Student: This site on a DUF4258 domain-containing protein from Pseudomonadota mixes arginines, acidic residues and hydrophobic strands. How can one 65-residue minibinder suit them all?

Target: MKLGIVSSHARMSMKRRGIPPLALETLFAYGRIEHAPHGSRVVYFSRVGKAALSKLHPPKQIDRWADMYAVLDPQNEVITVGYRTNRIRRH

Starting binder: MPSVEEIERVPAIRTFMYLFGISQRELERLLEEVREEGSSSALSAEEIVDEIVSIEINHLILARQ

Here is the predicted structure of the unmutated complex.
């Protein structure tokens, strides 16, 4: 999938979370696309994508990027970038 | 601590709520969850939006596994 326009909010989120442009490019190269309502999409590393990533990058970098996601609007603009939370105890 | 009104003014959250079908009531619940997580009092409105989105995206991804 080709990386398109990155919104100002997404750029600020990347700075706050220490996500370099290379990490986002890598996510778009190896990430899985999940379709969401209204033509939106989420890009994230699946188990297969994490395995492919591990062959190309140092283990510490893999640990940092493995939980990364990007949210895309219907025009393929990246509206935000972040890391998944492991706090699923909400239930 | 940012108010619900301050959170709603962040453009990314409005876009996210529309695209993912998040109601204002659901936003308020998610904000309460972030507030309960501890040091949220130091977070900006944009940082809180990032946390809210992270919670929802993680739920979506886990539901697919």
């Amino acid at each position: 999938m080709k990386l398109g326009i990155v919104s100002s909010h997404a750029r600020m989120s990347m700075k706050r979370r220490g996500i370099p442009p290379l990490a986002l490019e890598t996510l778009f190269a190896y990430g899985r696309i999940e379709h969401a309502p209204h033509g939106s999409r989420v890009v994230y590393f699946s188990r297969v994508g994490k395995a492919a990533l591990s062959k190309l990058h140092p283990p510490k970098q893999i640990d940092r990027w493995a939980d990364m996601y990007a949210v895309l609007d219907p025009q393929n603009e990246v509206i935000t970038v972040g890391y998944r939370t492991n706090r699923i105890r909400r239930h | 601590m940012p108010s619900v009104e301050e959170i709603e003014r962040v453009p990314a959250i409005r876009t996210f709520m529309y695209l993912f079908g998040i109601s204002q009531r659901e936003l308020e619940r998610l904000l309460e969850e972030v507030r309960e997580e501890g040091s949220s009092s130091a977070l900006s409105a944009e940082e809180i939006v990032d946390e809210i989105v992270s919670i929802e995206i993680n739920h979506l991804i886990l539901a697919r596994q």

Tutor: It starts by presenting its second and fourth helices. Every structure and effect on binding here is a computational prediction, not a measurement.

Student: With alanine in place of Tyr18, aspartate in place of Glu47 and leucine in place of Val53, does the binder hold on differently?

Tutor: Yes, its predicted hold weakens, so we keep the starting design. Asp47 forms a salt bridge with target Arg16, and position 53 shifts from target Tyr69 to Thr80. Neither clearly explains the loss.

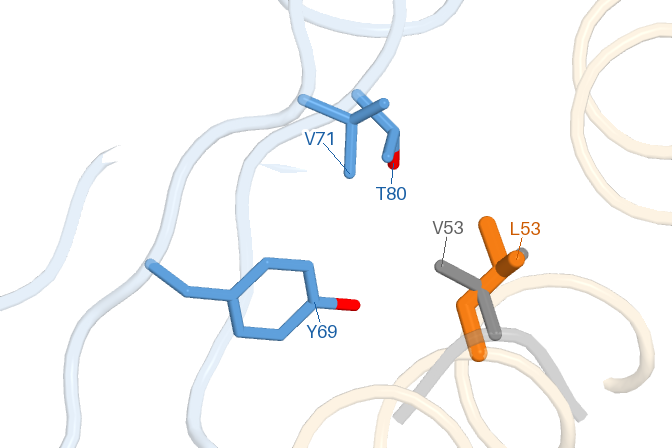
Leucine in place of Val53 (old side chain gray, new orange), with target Tyr69, Val71 and Thr80 (blue). Dashes in these pictures mark polar contacts in a single prediction; the description keeps to bonds found in a majority of the models.

Student: Are tryptophan in place of Thr15, methionine in place of Leu19 and leucine in place of Glu47 an improvement?

Tutor: No, a predicted step backward. Trp15 reaches target Asp73 and Pro74, but position 19 gives them up, and binder Phe20 leaves target Val42. Leu47 offers target Arg16 no complementary charge.

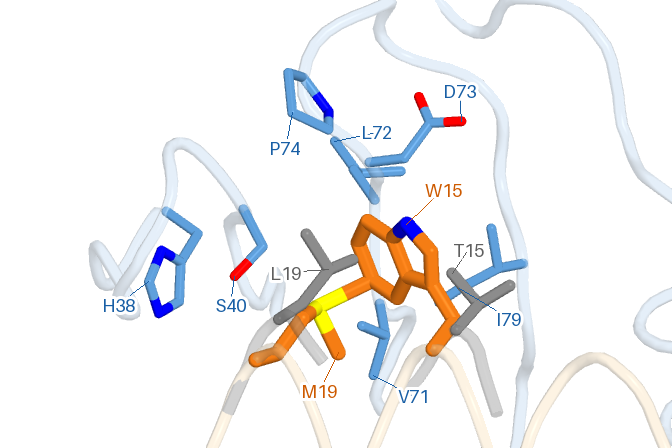
Tryptophan in place of Thr15 and methionine in place of Leu19, with target Asp73 and Pro74.

Student: Is binding worse with arginine in place of Thr15, aspartate in place of Ser54 and tryptophan in place of Leu60?

Tutor: No, it is predicted to be better, and all three carry forward. Arg15 pairs with target Asp73 and Glu77. Asp54 turns serine's hydrogen bond to target Arg17 into a salt bridge. Trp60 covers target Glu34, His35, Ala36 and Val42, a surface leucine hardly reached. Any of these could contribute.

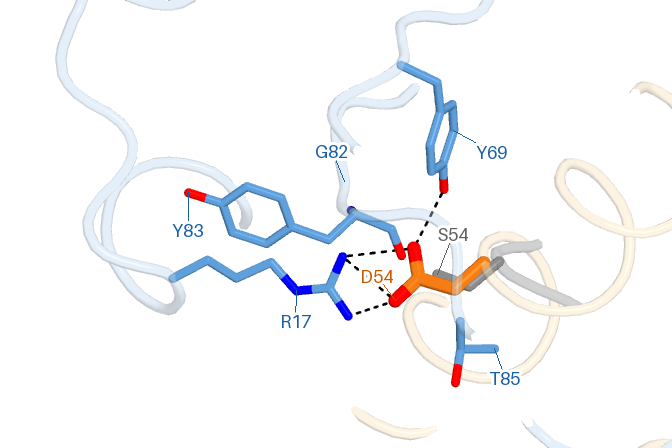
Aspartate in place of Ser54, with target Arg17, Tyr69 and Tyr83.

Student: Do valine in place of Ile57 and aspartate in place of Asn58 strengthen the hold?

Tutor: No, predicted binding stays roughly level, and neither is kept. The shorter valine loses target Val42 and Val71, perhaps offsetting aspartate's new salt bridge to target Arg84.

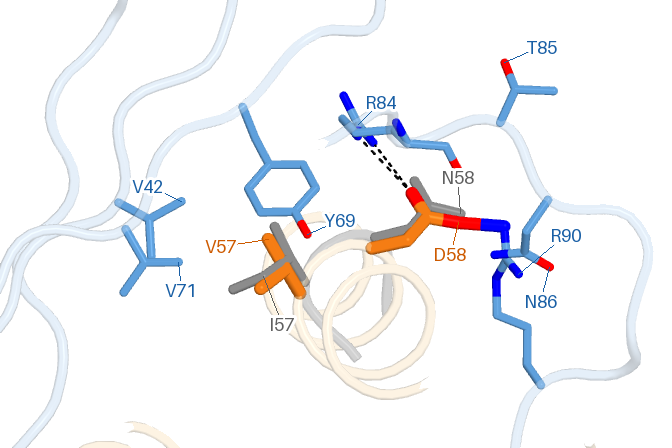
Valine in place of Ile57 and aspartate in place of Asn58, with target Val42, Val71 and Arg84.

Student: Should proline in place of Met1, methionine in place of Phe20 and alanine in place of Val53 leave binding intact, or change it?

Tutor: The prediction is a change for the better, making this the best design so far. Pro1 has no stable target contact, Met20 loses target Val71, and Ala53 only grazes target Tyr69 and Thr80. Less bulk may let helix 2 settle, since binder Tyr18 and Leu19 gain packing against target His38 and Ile79.

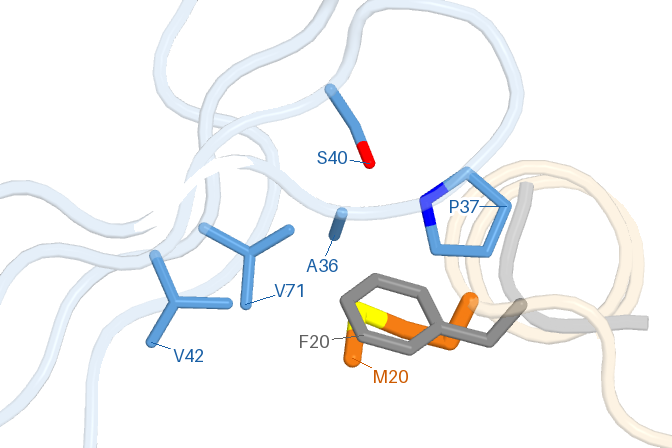
Methionine in place of Phe20, with target Ala36, Val42 and Val71.

Student: Is binding diminished with glutamine in place of Arg15, tryptophan in place of Asp54 and leucine in place of Ile55?

Tutor: Yes, predicted binding falls sharply. Salt bridges to target Asp73, Glu77 and Arg17 vanish, and position 55 leaves target Thr85. Losing charge pairs on both helices probably contributes.

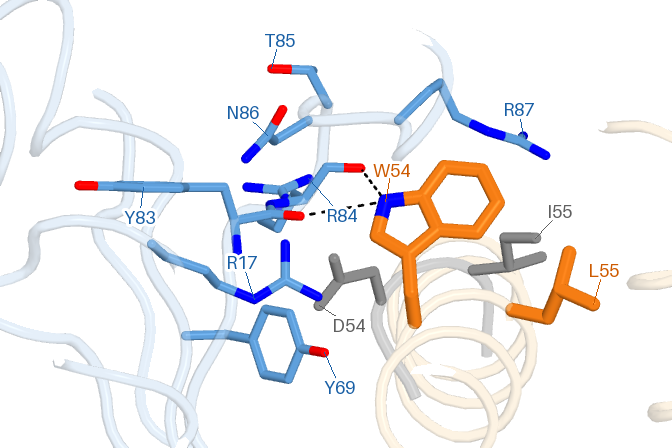
Tryptophan in place of Asp54 and leucine in place of Ile55, with target Arg17 and Thr85.

Student: Does the grip change with phenylalanine in place of Ile57 and lysine in place of Trp60?

Tutor: Yes, the modelled grip is far weaker. Lys60 abandons the strand surface that tryptophan covered, while Phe57 trades target Val71 for Tyr44 and Arg84, possibly fitting poorly.

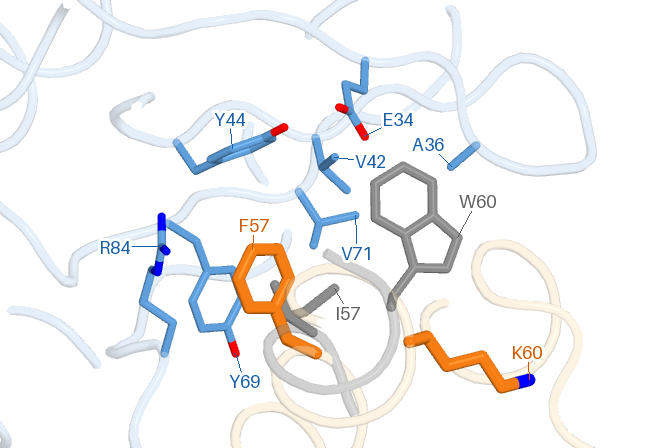
Phenylalanine in place of Ile57 and lysine in place of Trp60, with target Glu34, Val42 and Tyr69.

Student: Do serine in place of Arg15, lysine in place of Glu36 and arginine in place of Glu46 improve on the best design so far?

Tutor: No, they are predicted to be on par and are not kept. Ser15 loses arginine's salt bridges, and Lys36 has no steady partner. Arg46 against target His9 and Met12 may compensate, as may binder Glu37 pairing with target Arg87.

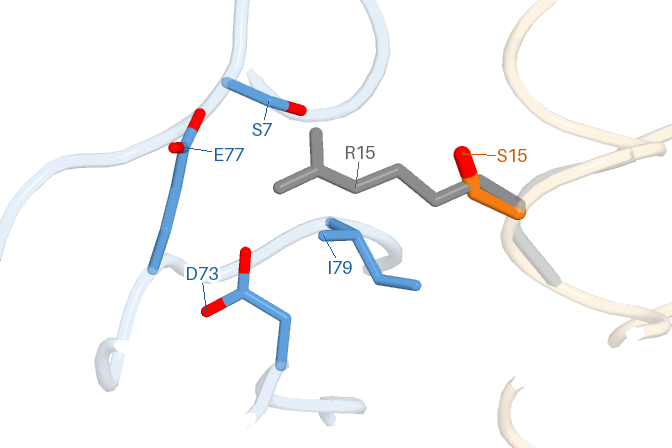
Serine in place of Arg15, with target Asp73, Glu77 and Ile79.

Student: Is a design with glutamate in place of Arg15 and serine in place of Asp50 worse?

Tutor: Yes, it is predicted to be worse. Glu15 puts negative charge beside target Asp73. Ser50 loses hydrogen bonds to target His9 and Ser13, and reduces the salt bridge with target Arg16 to a hydrogen bond.

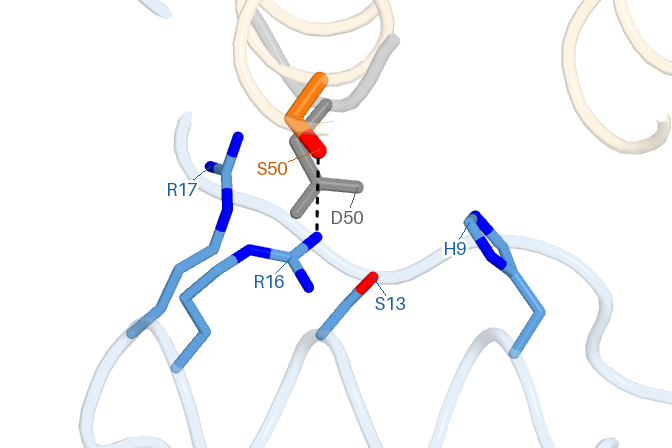
Serine in place of Asp50, with target His9, Ser13 and Arg16.

Student: Do arginine in place of Glu46 and glutamate in place of Asn58 strengthen binding?

Tutor: No, computed binding hardly moves, so neither stays. Arg46 again meets target His9 and Met12, and Glu58 pairs with target Arg84 but leaves Thr85. Charge pairs may gain little when water competes.

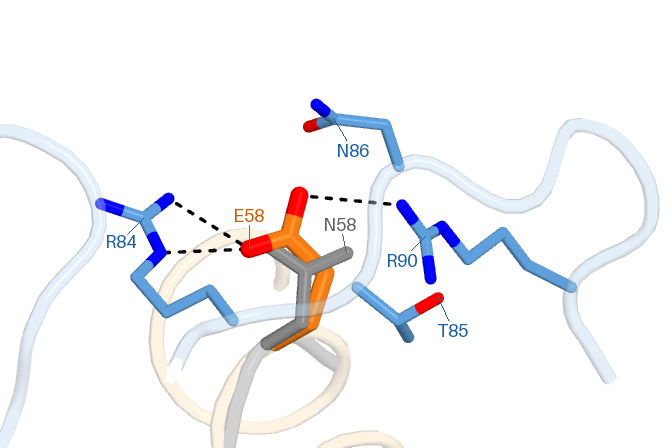
Glutamate in place of Asn58, with target Arg84 and Thr85.

Student: Should I expect a change from glutamine in place of Tyr18, phenylalanine in place of Asp54 and tyrosine in place of Ile61?

Tutor: Expect a large change for the worse. Phe54 cannot reproduce aspartate's polar bonds to target Arg17 and Tyr69, and Gln18 scarcely reaches target His38. Tyr61's added hydrogen bond to target Arg84 apparently cannot compensate.

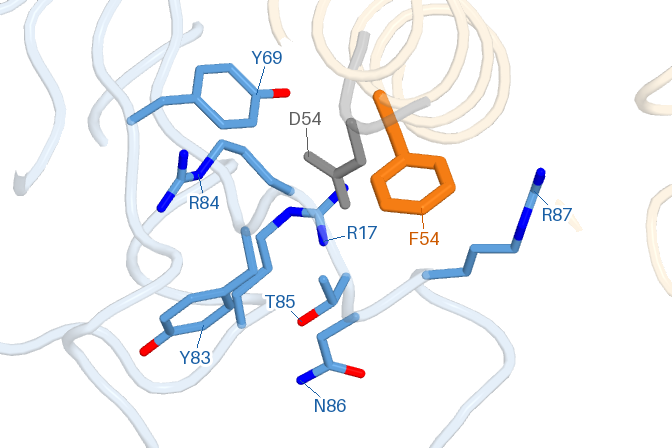
Phenylalanine in place of Asp54, with target Arg17, Tyr69 and Tyr83.

Student: Do asparagine in place of Leu19 and aspartate in place of Asn58 diminish binding?

Tutor: No, predicted binding is enhanced, and both carry forward. Asn19 retains target Ser40, Asp73 and Ile79, a partly polar patch that may prefer an amide. Asp58 bridges to target Arg84, and binder Met20 gains target Val71. Asp58 brought no net gain alongside valine at 57, so the credit is uncertain.

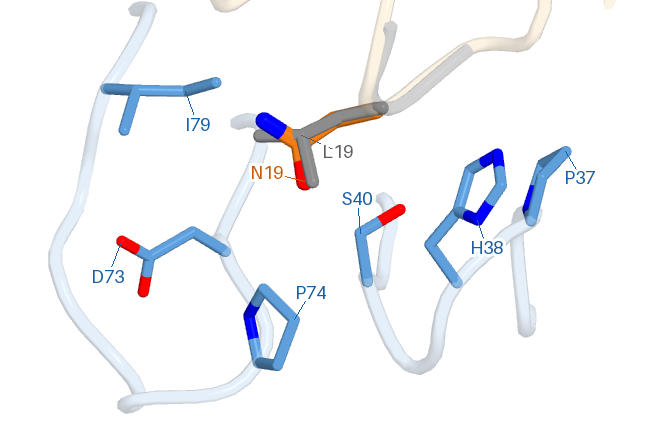
Asparagine in place of Leu19, with target Ser40, Asp73 and Ile79.

Student: With lysine in place of Glu51, arginine in place of Ala53 and lysine in place of Arg64, is the hold different?

Tutor: Yes, it is predicted to be much weaker. Salt bridges to target Arg17 and Glu34 disappear, and Arg53 sits near target Arg16, where like charges probably repel.

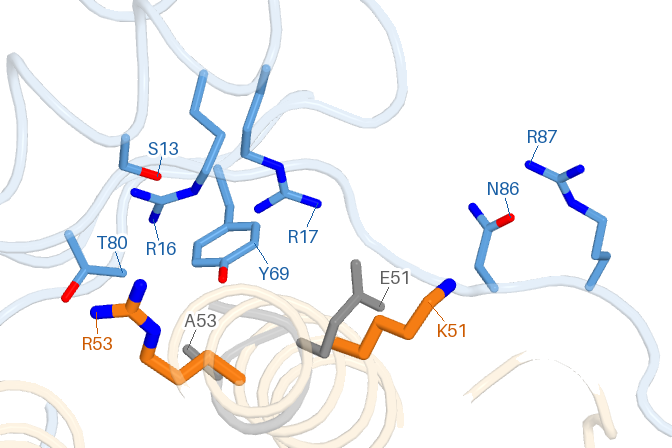
Lysine in place of Glu51 and arginine in place of Ala53, with target Arg16 and Arg17.

Student: Are tryptophan in place of Phe16 and valine in place of Tyr18 an improvement?

Tutor: No, a large predicted setback. Despite its size, Trp16 loses phenylalanine's packing against target Thr80, while Val18 forfeits tyrosine's hydrogen bond and close fit with target His38.

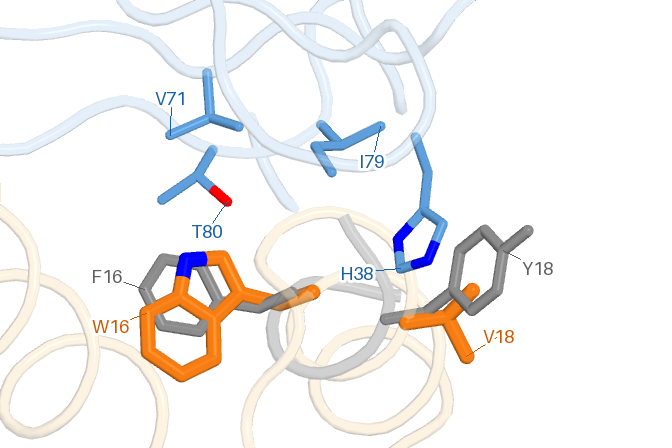
Tryptophan in place of Phe16 and valine in place of Tyr18, with target His38 and Thr80.

Student: Is binding worse with aspartate in place of Val10 and serine in place of Glu37?

Tutor: No, it is computed as equivalent, and neither is adopted. Neither original residue steadily contacts the target, and Ser37, on helix 3, merely brushes target Arg87.

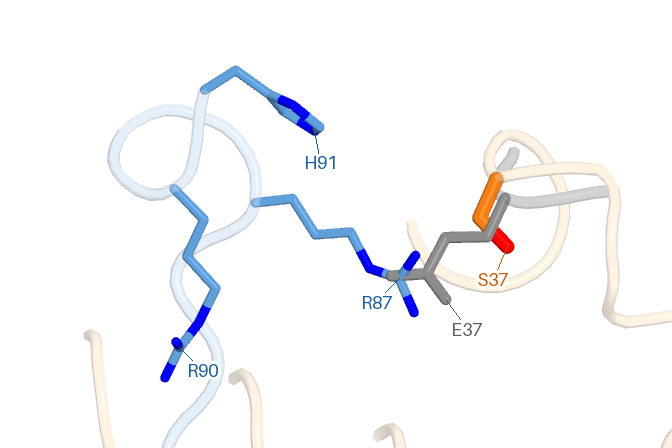
Serine in place of Glu37, with target Arg87.

Student: Do phenylalanine in place of Glu37, leucine in place of Asp54 and asparagine in place of Asp58 tighten the grip?

Tutor: No, predicted binding gets far weaker. Removing both aspartates costs their salt bridges to target Arg17 and Arg84, plus hydrogen bonding to Tyr69. Phe37 resting against target Arg89 seems a poor exchange.

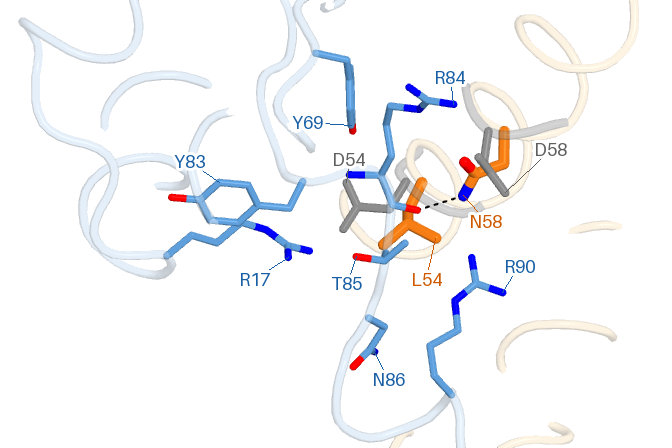
Leucine in place of Asp54 and asparagine in place of Asp58, with target Arg17, Tyr69 and Arg84.

Student: Would histidine in place of Arg15 and proline in place of Glu46 leave binding intact, or change it?

Tutor: It is expected to worsen. His15 loses the pairing with target Asp73 and Glu77. Pro46 slips from target His9 and might disturb helix 4.

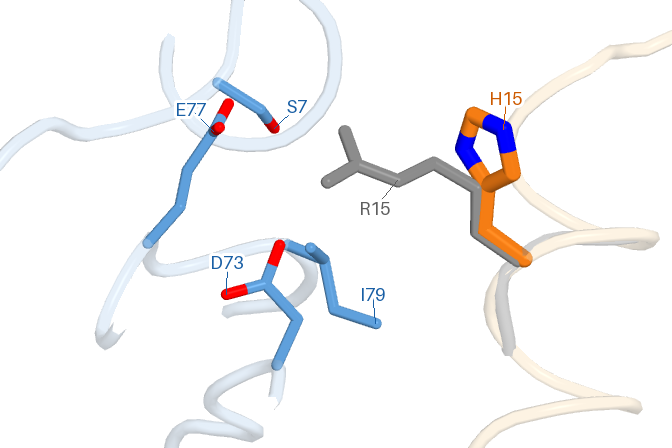
Histidine in place of Arg15, with target Asp73, Glu77 and Ile79.

Student: Is binding diminished with methionine in place of Glu46, threonine in place of Asp50 and tyrosine in place of Arg64?

Tutor: Yes, the predicted loss is severe. The original residues engaged target His9, Ser13, Arg16 and Glu34, but this binder cannot be placed reliably, so its contacts are unknown.

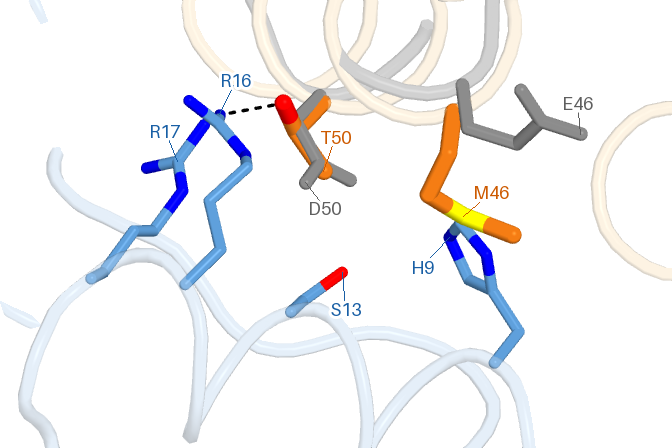
Methionine in place of Glu46 and threonine in place of Asp50, with target His9, Ser13 and Arg16.

Student: Which design is best overall?

Tutor: The one carrying Pro1, Arg15, Asn19, Met20, Ala53, Asp54, Asp58 and Trp60. Its interface is confidently modelled, and it is predicted to bind far better than the start.

Its sequence: PPSVEEIERVPAIRRFMYNMGISQRELERLLEEVREEGSSSALSAEEIVDEIADIEIDHWILARQ

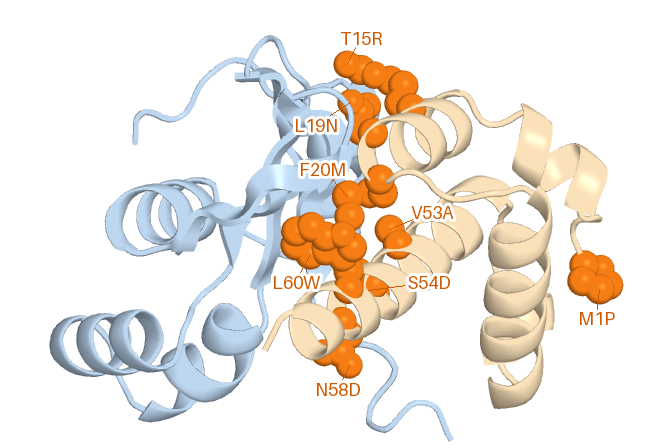
The final complex, with the target pale blue, the binder pale orange and changed side chains as orange spheres.

Student: So what does this target want from a binder?

Tutor: The predictions favor acids along helix 4: Asp50, Glu51, Asp54 and Asp58, facing target Arg16, Arg17 and Arg84. Beside them, hydrophobic Ile57, Trp60 and Ile61 cover the target's strands, and Arg64 pairs with target Glu34. On helix 2, they favor aromatic Phe16 and Tyr18, polar Asn19 and flexible, nonpolar Met20. Arg15 complements target Asp73 and Glu77, though serine is tolerated in one combination.

Because the substitutions come in groups, individual roles remain inferences. Still, the predictions argue against hydrophobic bulk at binder position 54, stripping away Asp50 or Trp60, and placing like charges beside target Arg16 or Asp73.